Client: The target is chorismate mutase from Streptomyces, with this sequence: MSTTAATTATTTRATGTAHGTEPPAGQIDDGRGRIDALDEQIIALVRERMTVSAGIQRARIASGGRRVHLAREMEILARYRDELGRPGTTMAMTLLELSRGRA

The starting minibinder has this sequence: SNAEKIQALANEIRAVEKLMDAGAEDPKGEAATLKGVVAELEKDVPGETDEQKNFKKFLANIAREDIAELEEIIKAQQ

Here is the predicted structure of the unmutated complex.
């Protein structure tokens, strides 16, 4: 820690409670940590979506099917718009474009 | 309005995609139609919002993919 450490600064590490006595700053830091974790999850889901989309596209091409369908993509845009409004439409367009760039 | 004109172009793409799903019996004509749609989508139109411009790019990308597919069909028939 020590190692001063950590600590280093340890972070030390004053008593734990001392750090907790500044509510506005600690509350903001806690909120930012939660947002960072959510962003990591969102990014992971986007990458997974891209992988699934690429697999579907490869299967479609291998079977001689169509590569793209605007009607299907418009359904996806509408779903995002219904849940998230106009910014959701923009987000869905970006997701679809990311998927096409990987297929 | 700008929104109505953009939607009409999207509807033209959907109409051609229905023809492609039905077997692309006139792939040269279908590709020509989509090339015209792309040209209209790529025009700078005064008063369009950033959202409208982004949607036009999205539509143009799809139309270009459909054109590429039609061009492969045309090449295979030669």
């Amino acid at each position: 820690m020590s190692t001063t450490a950590a600590t280093t600064a340890t972070t030390t590490r004053a008593t734990g409670t001392a750090h907790g006595t500044e509510p506005p700053a600690g509350q903001i830091d806690d909120g930012r940590g939660r947002i960072d974790a959510l962003d990591e999850q969102i990014i992971a889901l986007v990458r997974e979506r891209m992988t699934v989309s690429a697999g579907i596209q490869r299967a479609r091409i291998a079977s001689g099917g169509r590569r793209v369908h605007l009607a299907r993509e418009m359904e996806i845009l509408a779903r995002y718009r219904d849940e998230l409004g106009r910014p959701g439409t923009t987000m869905a367009m970006t997701l679809l474009e990311l998927s096409r760039g990987r297929a | 309005s700008n929104a109505e004109k953009i939607q009409a172009l999207a509807n033209e793409i959907r109409a051609v995609e229905k023809l492609m799903d039905a077997g692309a019996e006139d792939p040269k004509g279908e590709a020509a139609t989509l090339k015209g749609v792309v040209a209209e989508l790529e025009k700078d139109v005064p008063g369009e919002t950033d959202e409208q411009k982004n949607f036009k790019k999205f539509l143009a990308n799809i139309a270009r993919e459909d054109i590429a597919e039609l061009e492969e069909i045309i090449k295979a028939q030669q």

Consultant: The structures and outcomes here are computed predictions rather than measurements, and real binding may differ.

Client: The first design is R14I. Binder Arg14, in helix 1, rests against target Leu70 and Ala71. Would this variant be predicted to bind less well than the start?

Consultant: No, better binding is predicted. Ile14 touches the same residues, and a compact hydrophobic side chain probably suits that nonpolar patch better than a long, charged one. Contacts elsewhere shift too, with binder Glu65 replacing binder Glu72 in a salt bridge to target Arg67. This design becomes the reference, the best so far, on which further swaps are made.

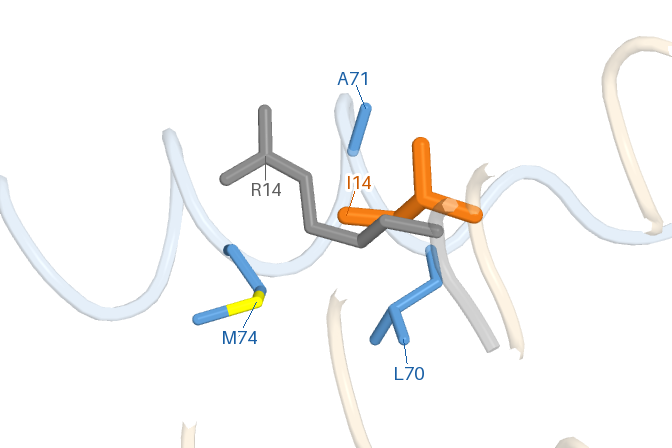
R14I beside target Leu70, Ala71 and Met74, with the old side chain in gray, the new one in orange and target residues in blue. Only one of the repeated predictions is pictured each time, with dashes for its possible hydrogen bonds; the text follows the consensus of the predictions, so the two can differ.

Client: Binder Gln7, also in helix 1, only grazes target Met74. We are deciding which designs to keep, so should Q7F bind worse than the reference?

Consultant: No, it is predicted to bind about the same. Phe7 does settle against target Met74, but the added contact seems to count for little, and Gln7 stays.

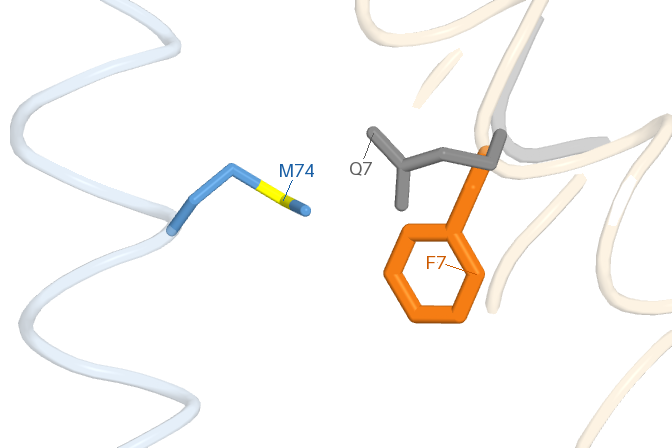
Q7F beside target Met74.

Client: In binder helix 3, Asn54 makes only glancing contact with target Met93. Is N54R tolerated without loss of predicted affinity?

Consultant: Yes, and predicted affinity even improves. Arg54 lies against target Met93 and forms a salt bridge with target Glu97. Arginine likely fits because its long stem can cover the methionine while its positive tip reaches the acid. N54R joins R14I in the reference.

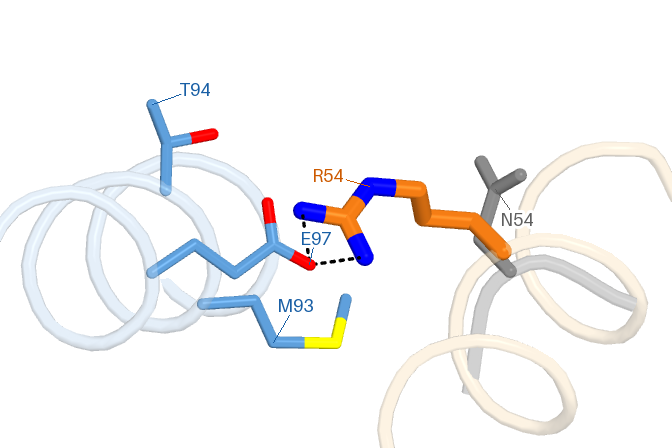
N54R with target Met93, Thr94 and Glu97.

Client: Binder Phe58, in helix 3, sits against target Leu77, Met93 and Leu96. Before I put F58Q on the order sheet, does it hurt binding?

Consultant: Yes, predicted binding suffers badly. Gln58 hydrogen bonds to the target's Met93 backbone and to Glu97, but loses both leucines. Polar bonds, which must compete with water, probably cannot repay the loss of a ring in that hydrophobic patch. Phe58 stays.

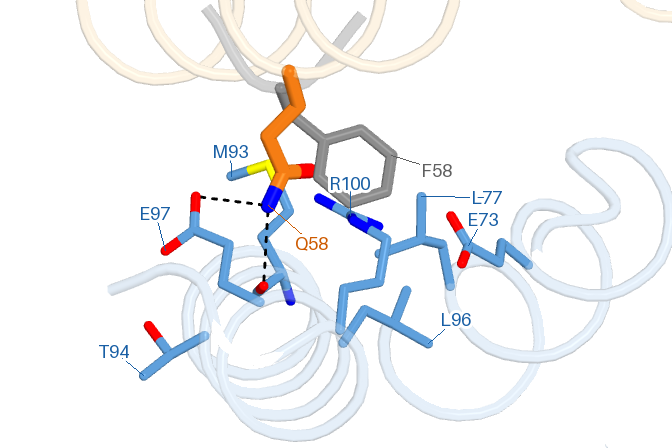
F58Q among target Glu73, Leu77, Met93, Leu96 and Glu97.

Client: Binder Ile13, in helix 1, touches target Leu70. Would the binder bind better or worse after I13L?

Consultant: Neither, it is expected to be similar. Leu13 still meets target Leu70, so the two isomers seem to do the same job. A salt bridge appears between binder Glu17 and target Arg66 without evident benefit, and the reference stands.

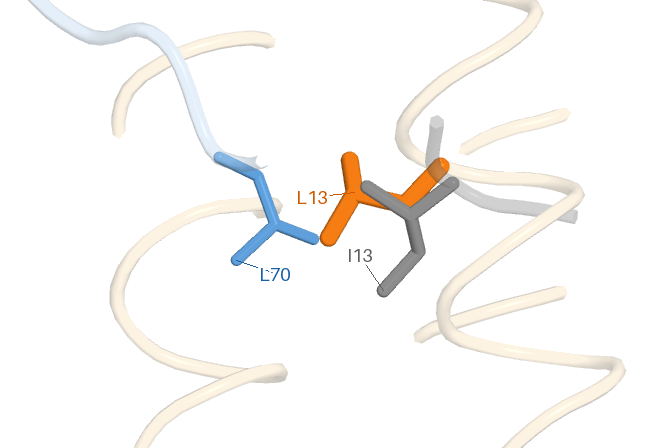
I13L beside target Leu70.

Client: Binder Leu59 reaches target Leu70 from helix 3. Does L59M leave binding unchanged?

Consultant: Yes, essentially unchanged in the predictions. Met59 keeps that contact, plausibly because it is similarly sized and also nonpolar. Extra contacts elsewhere, including binder Phe55 with target Leu77, bring no clear gain, so Leu59 stays.

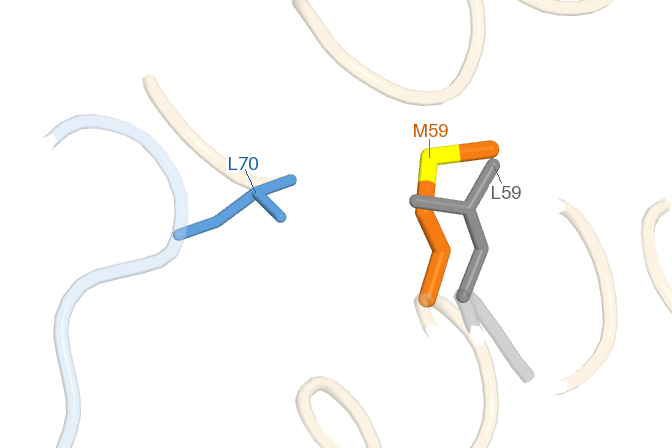
L59M beside target Leu70.

Client: F58I replaces the binder ring that meets target Leu77, Met93 and Leu96 with a branched side chain. Is weaker binding predicted for it than for the reference?

Consultant: Yes, much weaker binding is predicted, and the swap is dropped. Ile58 touches target Met93 and Glu97 but neither leucine, although binder Phe55 picks up target Leu77. Being hydrophobic is apparently not enough here: the ring's reach and flat shape seem to matter.

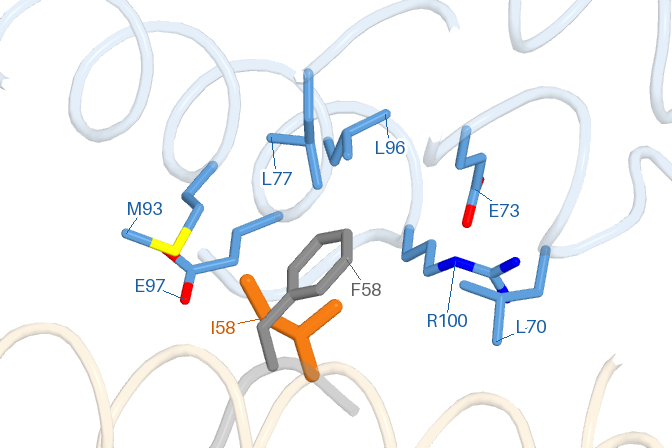
F58I among target Leu77, Met93, Leu96 and Glu97.

Client: F58R puts a long, charged side chain in place of that same ring. Should this design bind worse than the reference?

Consultant: Yes, it is predicted to be far worse. Arg58 reaches target Met93 and Leu96 and forms a salt bridge with target Glu73, but it misses target Leu77 and brings positive charge close to target Arg100. Poorer hydrophobic packing and repulsion probably outweigh the bridge. The reference keeps Phe58.

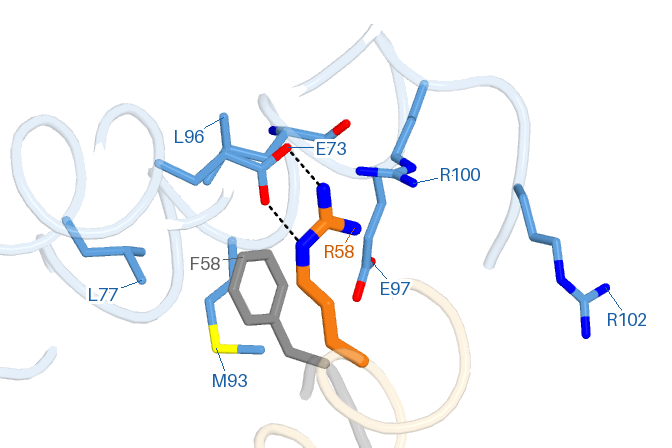
F58R among target Glu73, Leu77, Met93, Leu96 and Arg100.

Client: Binder Met20, in helix 1, just brushes target Arg66. Is M20D tolerated without loss of predicted affinity?

Consultant: Yes, with computed affinity about unchanged. Asp20 contacts target Arg66 and forms a salt bridge with it. On a loop, where water may compete for both charges, such a pair may yield little net gain. Met20 stays.

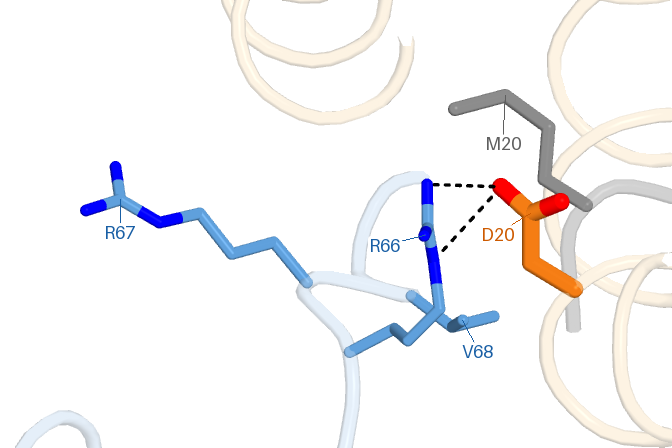
M20D near target Arg66, Arg67 and Val68.

Client: Binder Glu65, in helix 3, has only a marginal contact with target Arg67 in the current reference. Before I order E65Y, does it hurt binding?

Consultant: No, it is predicted to be essentially neutral. Tyr65 spreads over target Arg67, Arg100, Arg102 and Ala103, while binder Phe55 loses target Met74. The changes may cancel, or contacts at the target's chain end may be worth little. The swap is not carried forward.

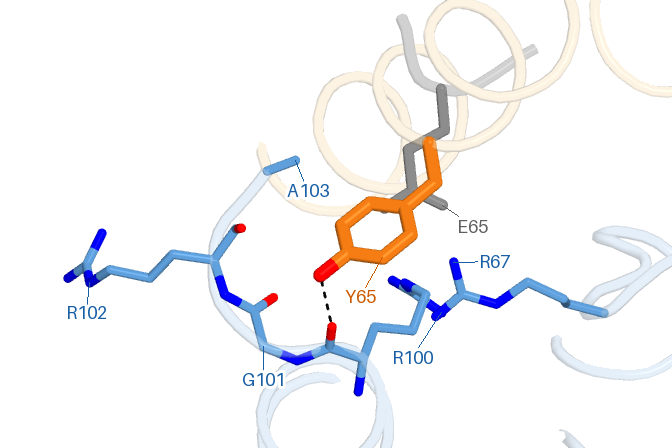
E65Y with target Arg67, Arg100, Arg102 and Ala103.

Client: Binder Ile14 lies against target Leu70 and Ala71. Would binding be better or worse after I14V?

Consultant: Neither, the modelled binding is similar. Val14 touches both residues despite being a carbon smaller, which supports the idea that a compact, nonpolar side chain suffices. Ile14 remains in the reference.

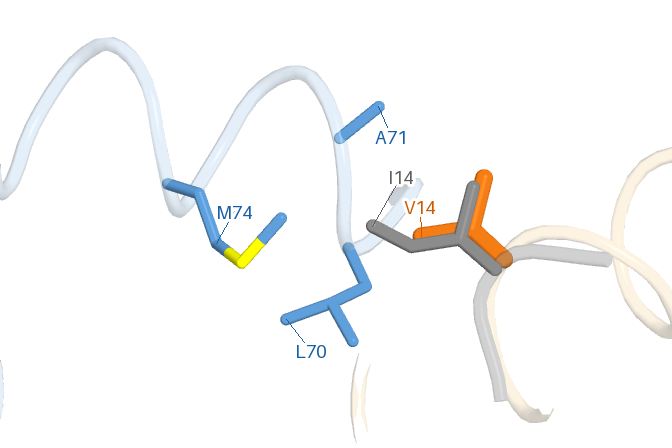
I14V beside target Leu70, Ala71 and Met74.

Client: And I14W, at that same contact with target Leu70 and Ala71? Does it leave binding unchanged?

Consultant: No, predicted binding goes down sharply. Trp14 keeps target Ala71 but loses Leu70, and binder Phe55 comes away from target Met93. The bulky ring probably fits poorly and disturbs the packing of helix 3 as well. Ile14 stays.

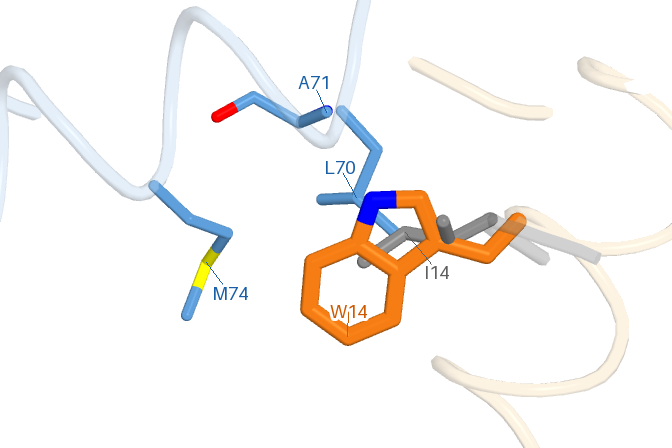
I14W beside target Leu70, Ala71 and Met74.

Client: Q7S shortens binder Gln7, which hardly reaches target Met74. Would this design be expected to bind less well?

Consultant: No, comparable binding is expected. Ser7 has no lasting contact with the target. With glutamine, phenylalanine and serine faring alike, this position seems to contribute little, and the reference is unchanged.

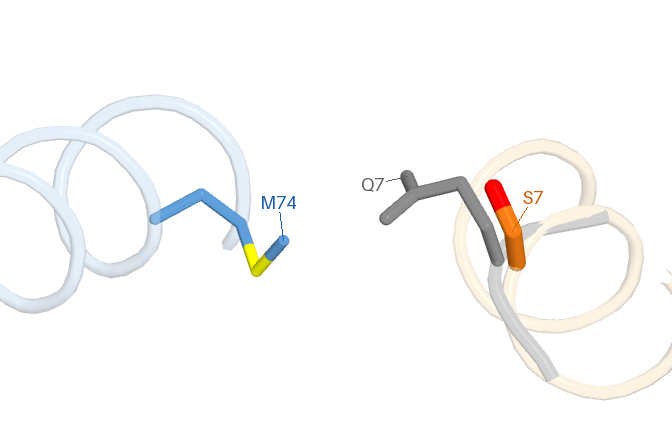
Q7S near target Met74.

Client: Binder Glu17, in helix 1, lies against target His69 and Leu70 and hydrogen bonds to the Leu70 backbone. For our choice of designs, should E17A bind worse than the reference?

Consultant: Yes, far worse by prediction. Ala17 loses those contacts and shows only a backbone hydrogen bond to target Arg67. The glutamate probably anchors the spot where the target's loop runs into a helix, which a methyl group cannot do. Glu17 is kept.

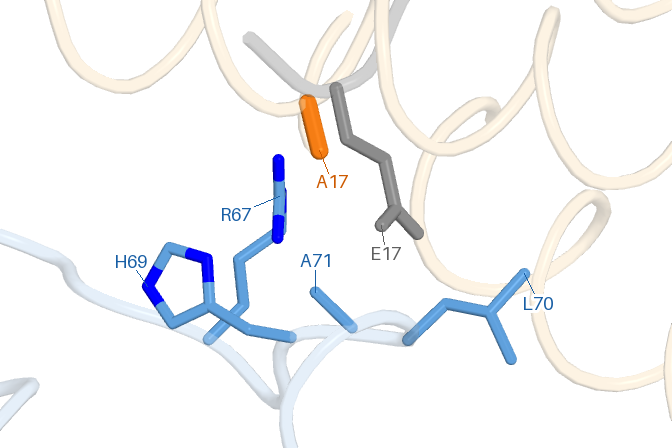
E17A with target Arg67, His69, Leu70 and Ala71.

Client: Binder Ala32, in helix 2, makes no consistent contact with the target. Is A32E tolerated without loss of predicted affinity?

Consultant: Yes, expected affinity is about the same. Glu32 does not engage the target either, presumably because it lies away from the interface. Ala32 stays.

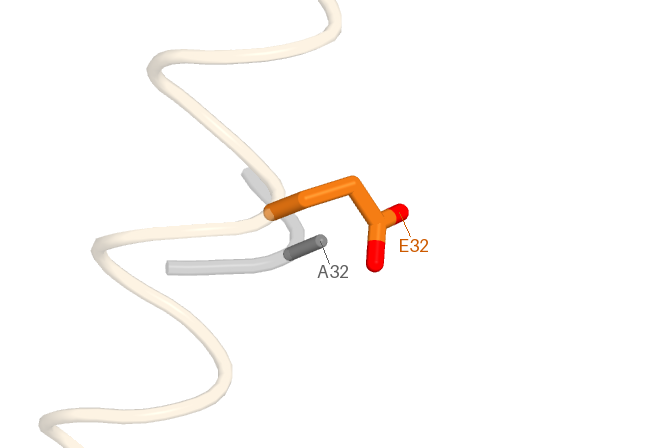
A32E, with no target residue near enough to be drawn.

Client: E65I replaces binder Glu65, with its faint contact to target Arg67. Before it goes on the order sheet, does it hurt binding?

Consultant: No, it is actually predicted to help. Ile65 rests on target Val68, a hydrophobic pairing that tyrosine does not make and a likely reason for the gain. Binder Glu17 also gains a salt bridge to target Arg66, and binder Asn61 a hydrogen bond to target Arg100, though each appears in a neutral design too. E65I joins R14I/N54R in the reference.

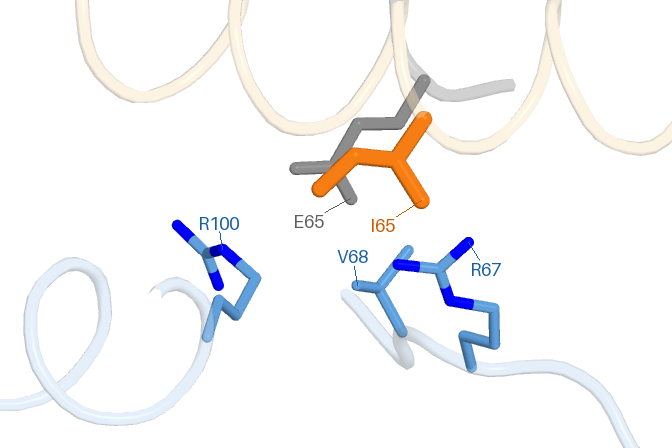
E65I with target Arg67, Val68 and Arg100.

Client: Binder Ile13 still touches target Leu70. Would the binder do better or worse after I13V?

Consultant: Neither, predicted binding is similar. Val13 keeps the contact, so this position seems to accept isoleucine, leucine or valine about equally. Ile13 stays.

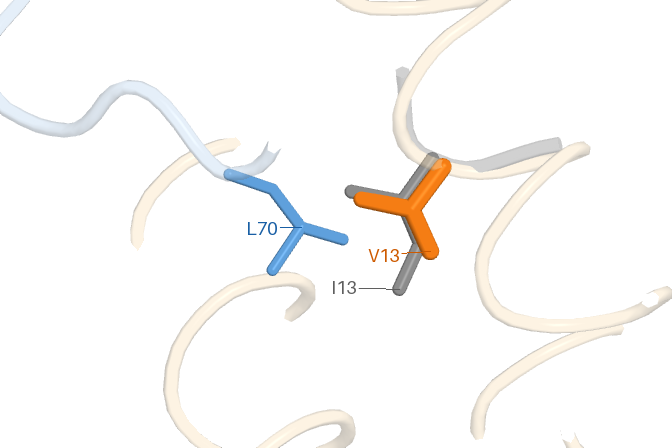
I13V beside target Leu70.

Client: Binder Ile62, in helix 3, nestles against target Val68 and Leu70. Does I62Y leave binding unchanged?

Consultant: No, computed binding drops a long way. Tyr62 hydrogen bonds to the backbone of both residues and touches target His69, Leu70, Glu73 and Arg100. However, it no longer packs against target Val68, binder Glu17 loses target Arg66, and binder Asn61 loses target Arg100. The larger ring probably crowds the site and displaces its neighbours, so Ile62 stays.

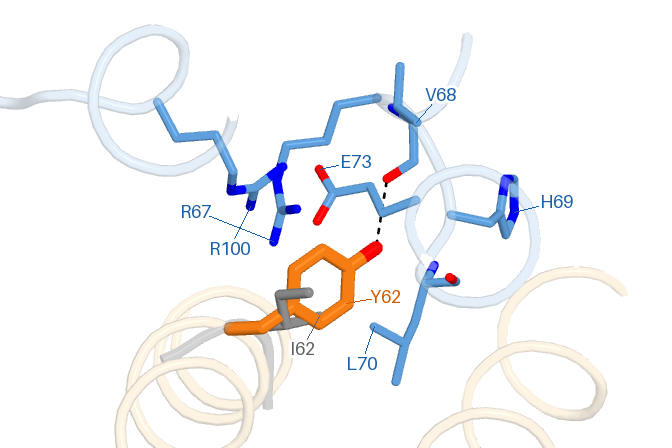
I62Y among target Val68, His69, Leu70, Glu73 and Arg100.

Client: Which design is best overall?

Consultant: R14I/N54R/E65I, which is predicted to bind far better than the start and has a confidently modelled interface. Its sequence is: SNAEKIQALANEIIAVEKLMDAGAEDPKGEAATLKGVVAELEKDVPGETDEQKRFKKFLANIARIDIAELEEIIKAQQ

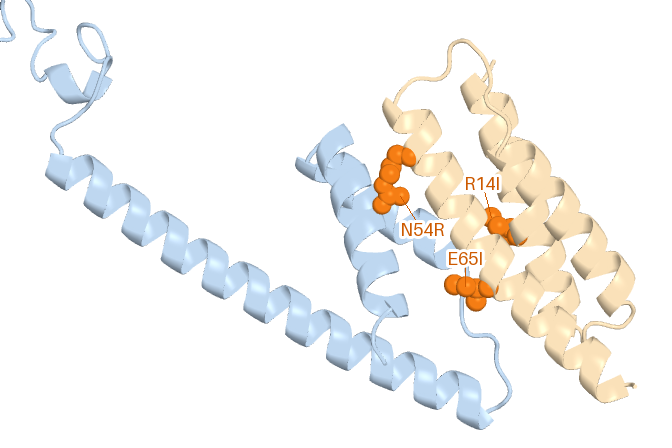
The whole R14I/N54R/E65I complex, with the target in pale blue, the binder in pale orange and the side chains that differ from the start as orange spheres.

Client: So what does this target want from a binder?

Consultant: The predictions favor closely fitted hydrophobic side chains on binder helices 1 and 3. Binder Phe58 covers target Leu77, Met93 and Leu96, and glutamine, isoleucine and arginine all fall far short there. Around target Val68, Leu70 and Ala71, the predictions favor modestly sized nonpolar residues at binder positions 13, 14, 59, 62 and 65, with room for conservative swaps at 13, 14 and 59.

Among polar residues, they favor binder Glu17 for its hold on the target's Leu70 backbone, and binder Arg54, which combines packing against target Met93 with a salt bridge to target Glu97. Binder positions 7, 20 and 32 appear indifferent to the swaps tried.

The predictions argue against removing the ring at binder position 58, trimming 17 to alanine, or placing a bulky aromatic at 14 or 62. New contacts alone are a poor guide, since added hydrogen bonds and salt bridges do not rescue predicted binding in the designs that give up the central hydrophobic fit.